# Reading a minibinder's interface with Terminal repeat-encoded protein

A glutamate stands out on one strand of Terminal repeat-encoded protein, a negative charge amid leucines, isoleucines and serines. This surface is the target for a 76-residue minibinder that lays two helices against it.

Target sequence: MNKENVIKHLESDYEKNIFSEVITNDHSYLSKGYQIKDEDTIMLLLIDDSEVEVKFKSISIILSSKKHPGYLND

Starting binder: MSIAETLKELTNIVAALGRKVAAEYTKYENLAEEAREKGDYKEAERYSAIAEEILKPLRKIHYVWVDLVFAHLENQ

A model of the two together, with the target as the first chain:
């Protein structure tokens, strides 16, 4: 996906306090946060507190999850 | 089959479906954005509705997948 559209989607979800499903070429991640690493790479903070680095171009689609307040403390 | 094995299989299915629909979804989202830039909000809304119909099967599976992710975490 385009970097600008990825960030826009993730920031919108974070602002609503909801999780983002980030679907890549070979995996799906349920994200509760992010950090930009460089021009091509974003780090996703997953709901289990692990981290993963993904390339913006490897992201196929992002879906906003339902609001699940209890899961933000995992 | 365990919750963990089911989650792995569903994650693969969600990822494959996401790849399959991503190009067509992106096409109509881009058309909606172009229409908004021209001030044609009716056309933008029409394209956004098409994009949502394309995404609808993936959204249904996404909610099931999210529920299974949290069920898995509760069993650890």
């Amino acid at each position: 996906m385009n970097k600008e559209n990825v960030i826009k989607h993730l920031e919108s979800d974070y602002e609503k306090n909801i999780f983002s499903e980030v679907i890549t070429n070979d995996h799906s991640y349920l994200s509760k946060g992010y950090q930009i690493k460089d021009e091509d790479t974003i780090m996703l903070l997953l709901i289990d507190d692990s981290e993963v680095e993904v390339k913006f171009k490897s992201i196929s689609i992002i879906l906003s999850s339902k609001k699940h307040p209890g899961y933000l403390n995992d | 089959m365990s919750i963990a094995e089911t989650l792995k299989e569903l994650t693969n299915i969600v990822a494959a479906l996401g790849r399959k629909v991503a190009a067509e979804y992106t096409k109509y989202e881009n058309l909606a954005e172009e229409a908004r830039e021209k001030g044609d909000y009716k056309e933008a809304e029409r394209y956004s509705a098409i994009a949502e119909e394309i995404l609808k099967p993936l959204r249904k599976i996404h909610y099931v997948w999210v529920d299974l992710v949290f069920a898995h975490l509760e069993n650890q």

All structures here are computed, and so is every verdict on whether a substitution strengthens, weakens or maintains binding; nothing is measured. Each variant is compared with the parent sequence, meaning the best binder so far.

## The strand surface around target E21

What does H62Y+F70Y do to the binder's second helix? H62 hydrogen-bonds to target E21 and rests against L63 and S65, while binder F70 lies against target F19, L30 and I47.

Prediction: The variant scores far below the parent sequence and is dropped. It cannot be placed reliably on the target, so there are no new contacts to interpret. Tyrosine is larger than histidine and more polar than phenylalanine, and either difference could be responsible.

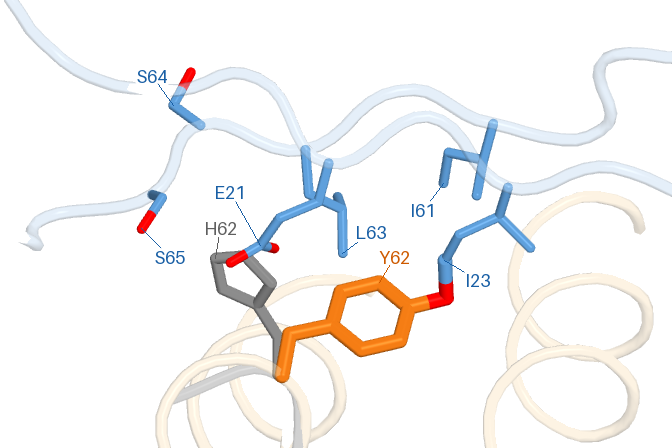
H62Y near target E21, L63 and S65, with the old side chain in gray, the new one in orange and target residues in blue. Only one of the repeated predictions is pictured each time, with dashes for its possible hydrogen bonds; the description keeps to bonds found in a majority of the models.

How does W65R fare? The binder's tryptophan spreads its rings across target E21, S28, Y29 and L30.

Prediction: This variant scores above the parent sequence, and W65R is carried forward. The arginine forms a salt bridge with target E21 and a hydrogen bond to the backbone of S28, against which it also packs. A flexible, positively charged donor probably suits these oxygen atoms better than a broad aromatic ring does.

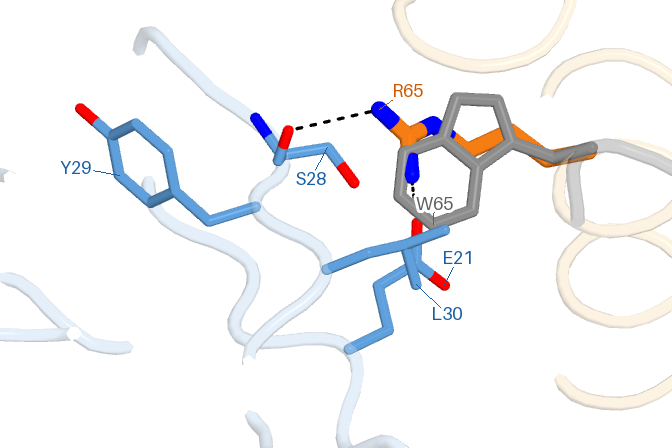
W65R beside target E21, S28, Y29 and L30.

## The first helix and the turn at target D26

What happens when R19D reverses a charge on the first helix? Binder R19 lies along target I23, D26 and H27 and hydrogen-bonds to the backbone of N25.

Prediction: R19D scores far below the parent sequence and is discarded. The aspartate touches target H27 and hydrogen-bonds to both the side chain and backbone of S28, but the contacts with I23, N25 and D26 are gone. The new bonds apparently cannot repay the lost packing and the cost of a negative charge near target D26.

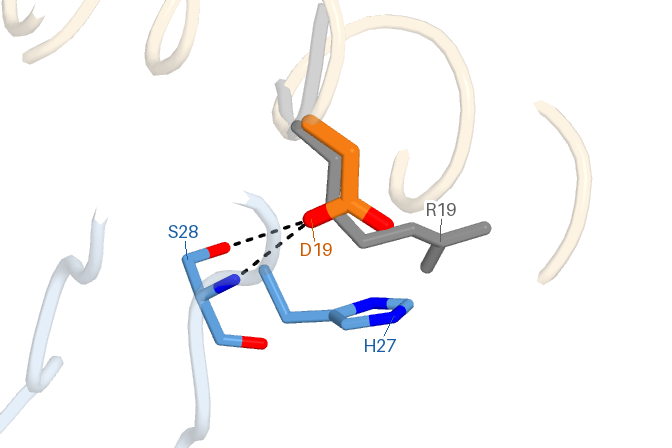
R19D near target H27 and S28, with the old binder laid onto the new pose.

Suppose the same arginine, with its three packing partners and its backbone hydrogen bond, gives way to a branched hydrocarbon. Where does R19I land?

Prediction: It scores above the parent sequence, so R19I joins W65R. Isoleucine keeps the contacts with target I23, D26 and H27 without the bond to N25, and binder V66 gains a contact with target F19. This suggests that the useful part of the arginine is its nonpolar stem, which isoleucine replaces with a less flexible side chain.

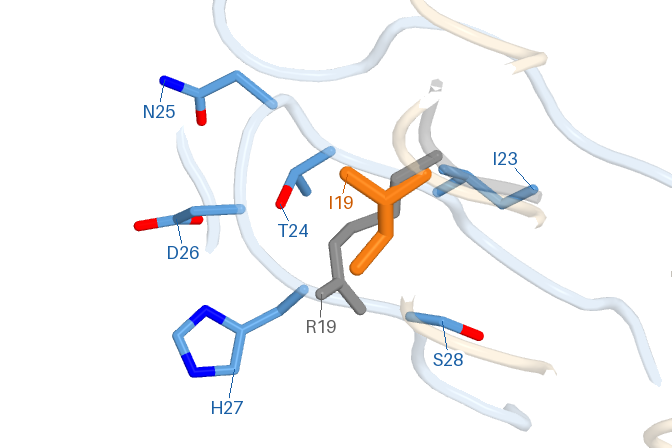
R19I beside the target stretch from I23 to S28.

Does N12K, which adds a positive charge earlier in this helix, matter? Binder N12 has no consistent partner on the target.

Prediction: The variant scores about level with the parent sequence, which keeps N12. Lysine finds no lasting contact either, so its charge probably sits too far away to count.

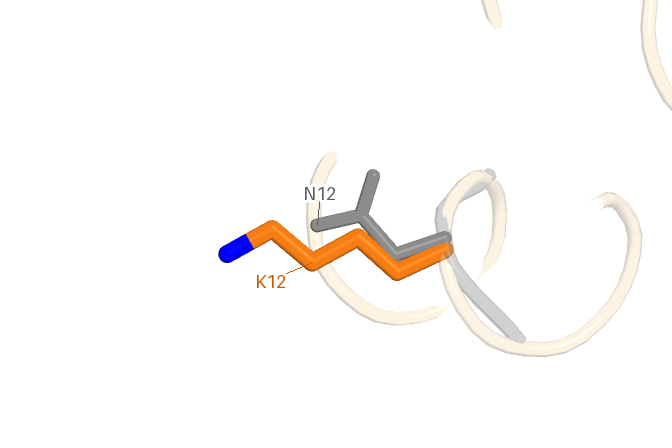
N12K on the binder, with no target residue close enough to be drawn.

## The flanks at target I61 and Y71

What comes of enlarging an aromatic ring with Y25W? The binder's tyrosine leans on target I61.

Prediction: The two sequences score about the same, and Y25 stays. Tryptophan also leans on target I61, while binder T26 loses its hydrogen bond to the backbone of target S60. The larger ring seems only to repeat the work of the smaller one.

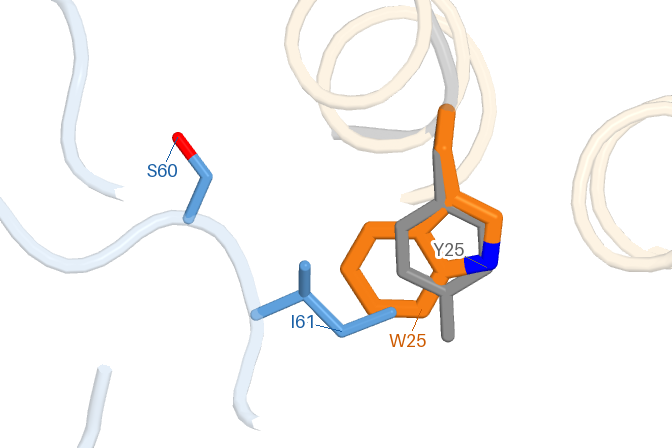
Y25W next to target S60 and I61.

Near the end of the second helix, binder L73 makes no steady contact in the current parent sequence. How does the polar substitution L73Q compare?

Prediction: It scores on a par with the parent sequence and is not kept. Glutamine only grazes target L72, so there is probably little interaction to gain or lose.

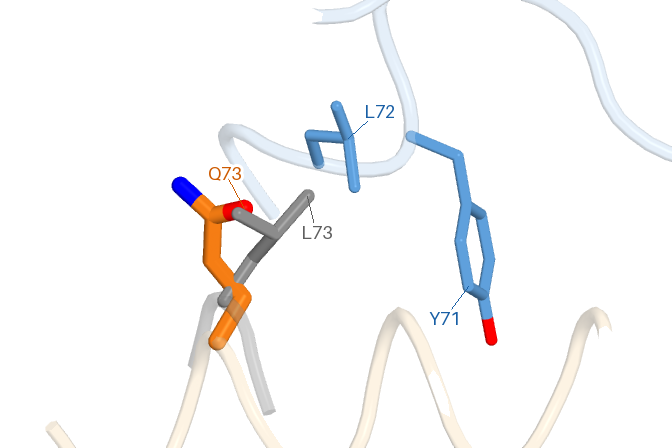
L73Q near target Y71 and L72.

Its neighbor, binder E74, also lacks a regular target partner. What if E74S removes that negative charge?

Prediction: There is no appreciable change, and the parent sequence stands. Serine makes no steady contact either, as expected of a position outside the interface.

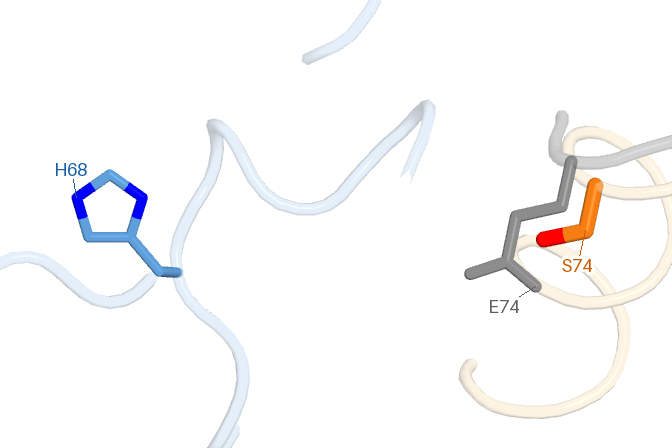
E74S with target H68.

What follows when T26A+F70A trims a side chain on each helix? Binder T26 hydrogen-bonds to the backbone of target S60, and binder F70 now rests on target F19 and Y71.

Prediction: The pair scores above the parent sequence, and both substitutions are carried forward. Binder A26 sits against target S60, and binder A70 against target Y71. Nearby, binder V66 gains packing and D67 a hydrogen bond with target Y71, while binder V69 meets target L72. Smaller side chains may let the second helix settle closer to the target's helix, though neither substitution is tested alone and neither can take the credit.

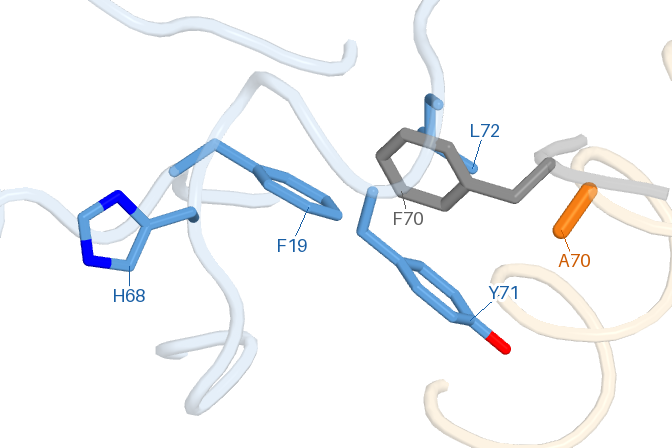
F70A among target F19, H68, Y71 and L72.

## The middle of the site, at target I23 and S28

How does I19E+R65Y compare? Binder I19 covers target I23, D26 and H27. Binder R65 forms a salt bridge with target E21, hydrogen-bonds to the side chain and backbone of S28, and packs against S28 and L30.

Prediction: This variant scores far below the parent sequence and is set aside. The binder shifts, and its E19 merely brushes target N25 and S60. Binder Y65 touches target E21, S28 and L30 and keeps the backbone hydrogen bond, but cannot form the salt bridge. Binder V14 and A15 gain contacts, while A22, A26 and A70 lose theirs. Lost packing at position 19 and lost charge pairing at 65 are both plausible causes, and this variant cannot separate them.

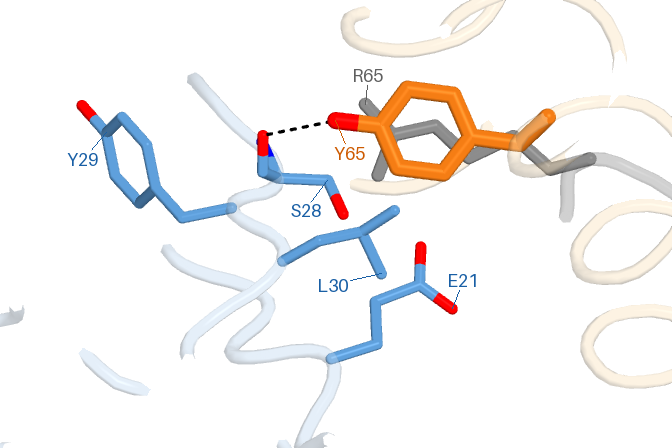
R65Y beside target E21, S28, Y29 and L30.

Binder Y25 still rests on target I61, but its neighbor at position 26 is now alanine. What does Y25W do in this setting?

Prediction: Once more it scores level with the parent sequence and is not adopted. Tryptophan keeps the contact with target I61 and adds no partner, suggesting that tyrosine already provides enough surface.

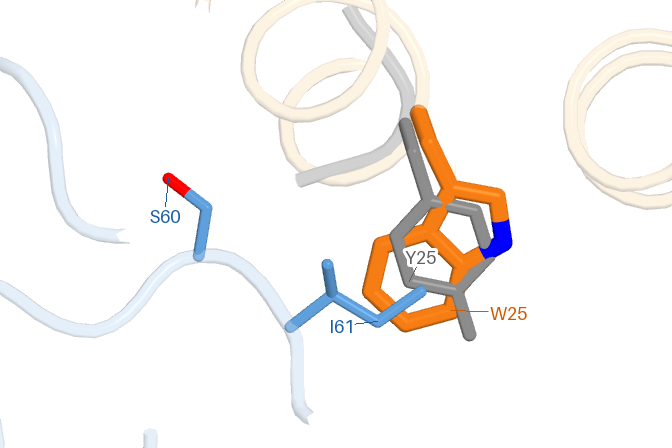
Y25W alongside target S60 and I61.

What about I19V+A23G, which removes one carbon from each of two binder residues? I19 packs against target I23, D26 and H27, whereas binder A23 only skims target S60.

Prediction: The variant roughly ties with the parent sequence, which is retained. Valine reaches the same three target residues, and glycine remains at the fringe of target S60. A smaller branched hydrocarbon seems adequate at position 19, at least in this combination.

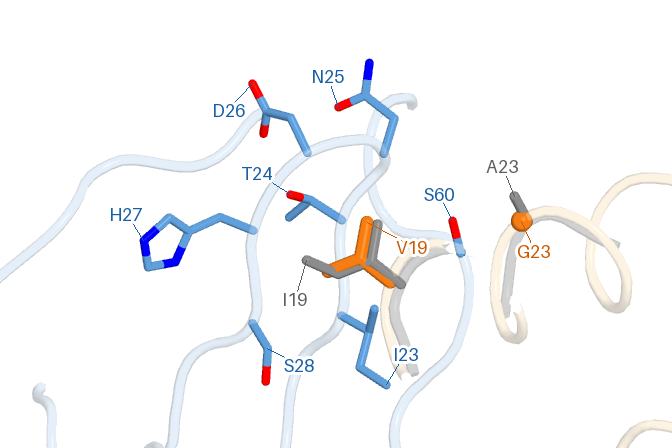
I19V+A23G near target I23, D26, H27 and S60.

Now take I19D by itself. What happens when aspartate replaces the binder isoleucine lying on target I23, D26 and H27?

Prediction: It scores far below the parent sequence, so I19 stays. No dependable bound arrangement emerges, which leaves the reason to inference. Every variant with an acid at position 19 fares much worse, consistent with poor packing on target I23 and repulsion from target D26.

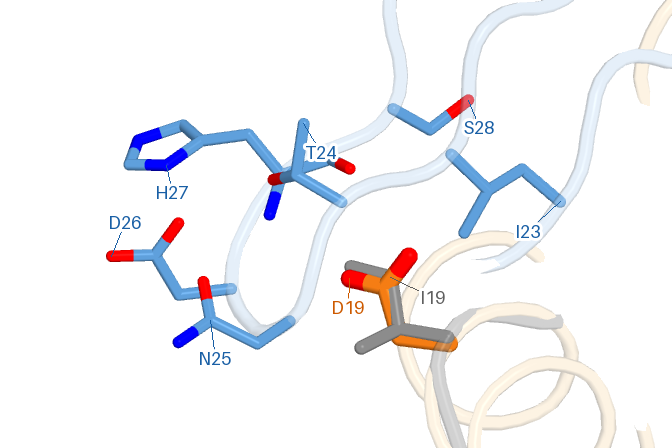
I19D laid onto the earlier design's pose, beside target I23 through S28.

One helical turn along, binder A22 also touches target I23. How does the larger hydrophobic side chain of A22L fare?

Prediction: A22L scores far below the parent sequence and is rejected. The modelled complex is too uncertain to show what leucine touches. A likely explanation is that alanine already fills the available space, so extra bulk pushes the helix away.

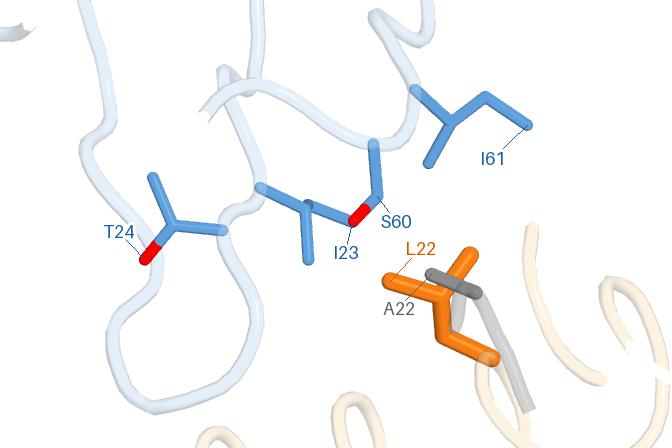
A22L among target I23, T24, S60 and I61.

## The second helix, from target E21 to L72

What does exchanging one positive side chain for another, R65K, do? Binder R65 pairs with target E21, hydrogen-bonds to S28 and packs against S28 and L30.

Prediction: Lysine scores about even with arginine, and the parent sequence keeps R65. The salt bridge to target E21 and the bond to the S28 side chain survive. The packing and the S28 backbone bond disappear, as does the bond from binder H62 to the backbone of target S64. Charge pairing therefore looks like the main contribution of this position.

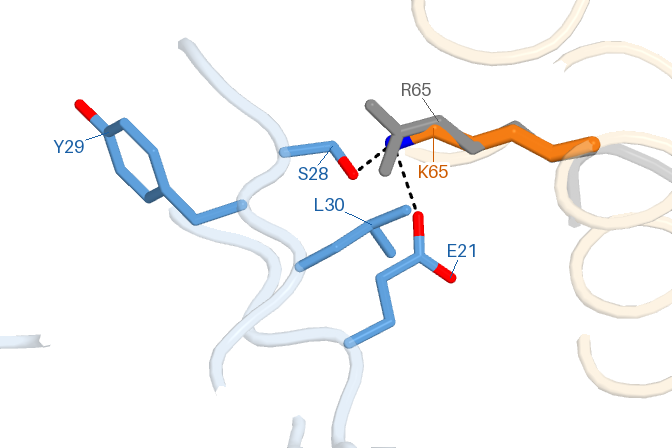
R65K with target E21, S28, Y29 and L30.

Binder L73 now lies against target L72. Does the more flexible side chain of L73M make a difference?

Prediction: The variant scores neither clearly above nor below the parent sequence, and L73 remains. Methionine meets the same target leucine, so the two nonpolar side chains appear interchangeable here.

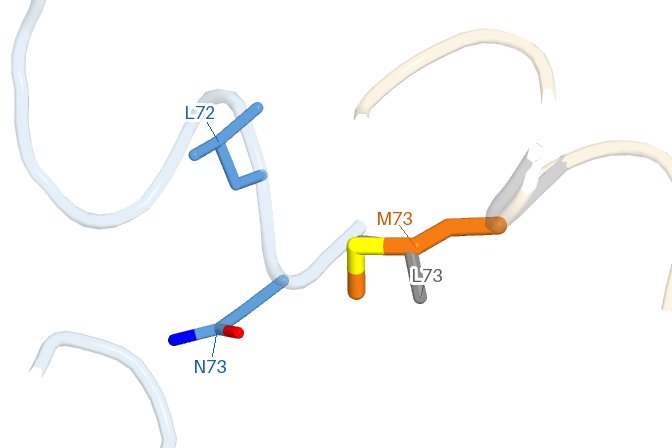
L73M beside target L72 and N73.

## The interface as a whole

The best design carries R19I+T26A+W65R+F70A. It scores far above the starting binder in predicted binding, and its interface is modelled with confidence.

Final binder: MSIAETLKELTNIVAALGIKVAAEYAKYENLAEEAREKGDYKEAERYSAIAEEILKPLRKIHYVRVDLVAAHLENQ

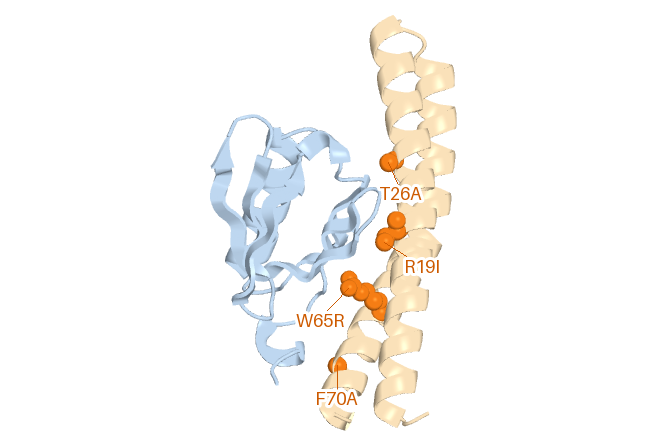
The whole final complex, with the target in pale blue, the binder in pale orange and side chains that differ from the start as orange spheres.

On the first helix, the predictions favor a branched nonpolar residue at binder position 19, isoleucine or perhaps valine, against target I23, D26 and H27. They also favor a small alanine at 22 facing target I23, and accept either tyrosine or tryptophan at 25 over target I61.

On the second helix, they favor arginine or lysine at binder position 65 to pair with target E21 and hydrogen-bond to S28. Alanines at binder positions 26 and 70 are favored as a pair, with binder V66, D67, V69 and L73 engaging target Y71 and L72. Binder H62 bonds to target E21, binder L58 covers target I61 and L63, and binder Y63 meets target K66, although none of these three is varied alone.

The predictions argue against an acid at binder position 19, leucine's bulk at 22, and tyrosines at 62 and 70 together. Overall, they favor a positive charge beside the target's glutamate, with compact nonpolar side chains where the helices lie close to the target.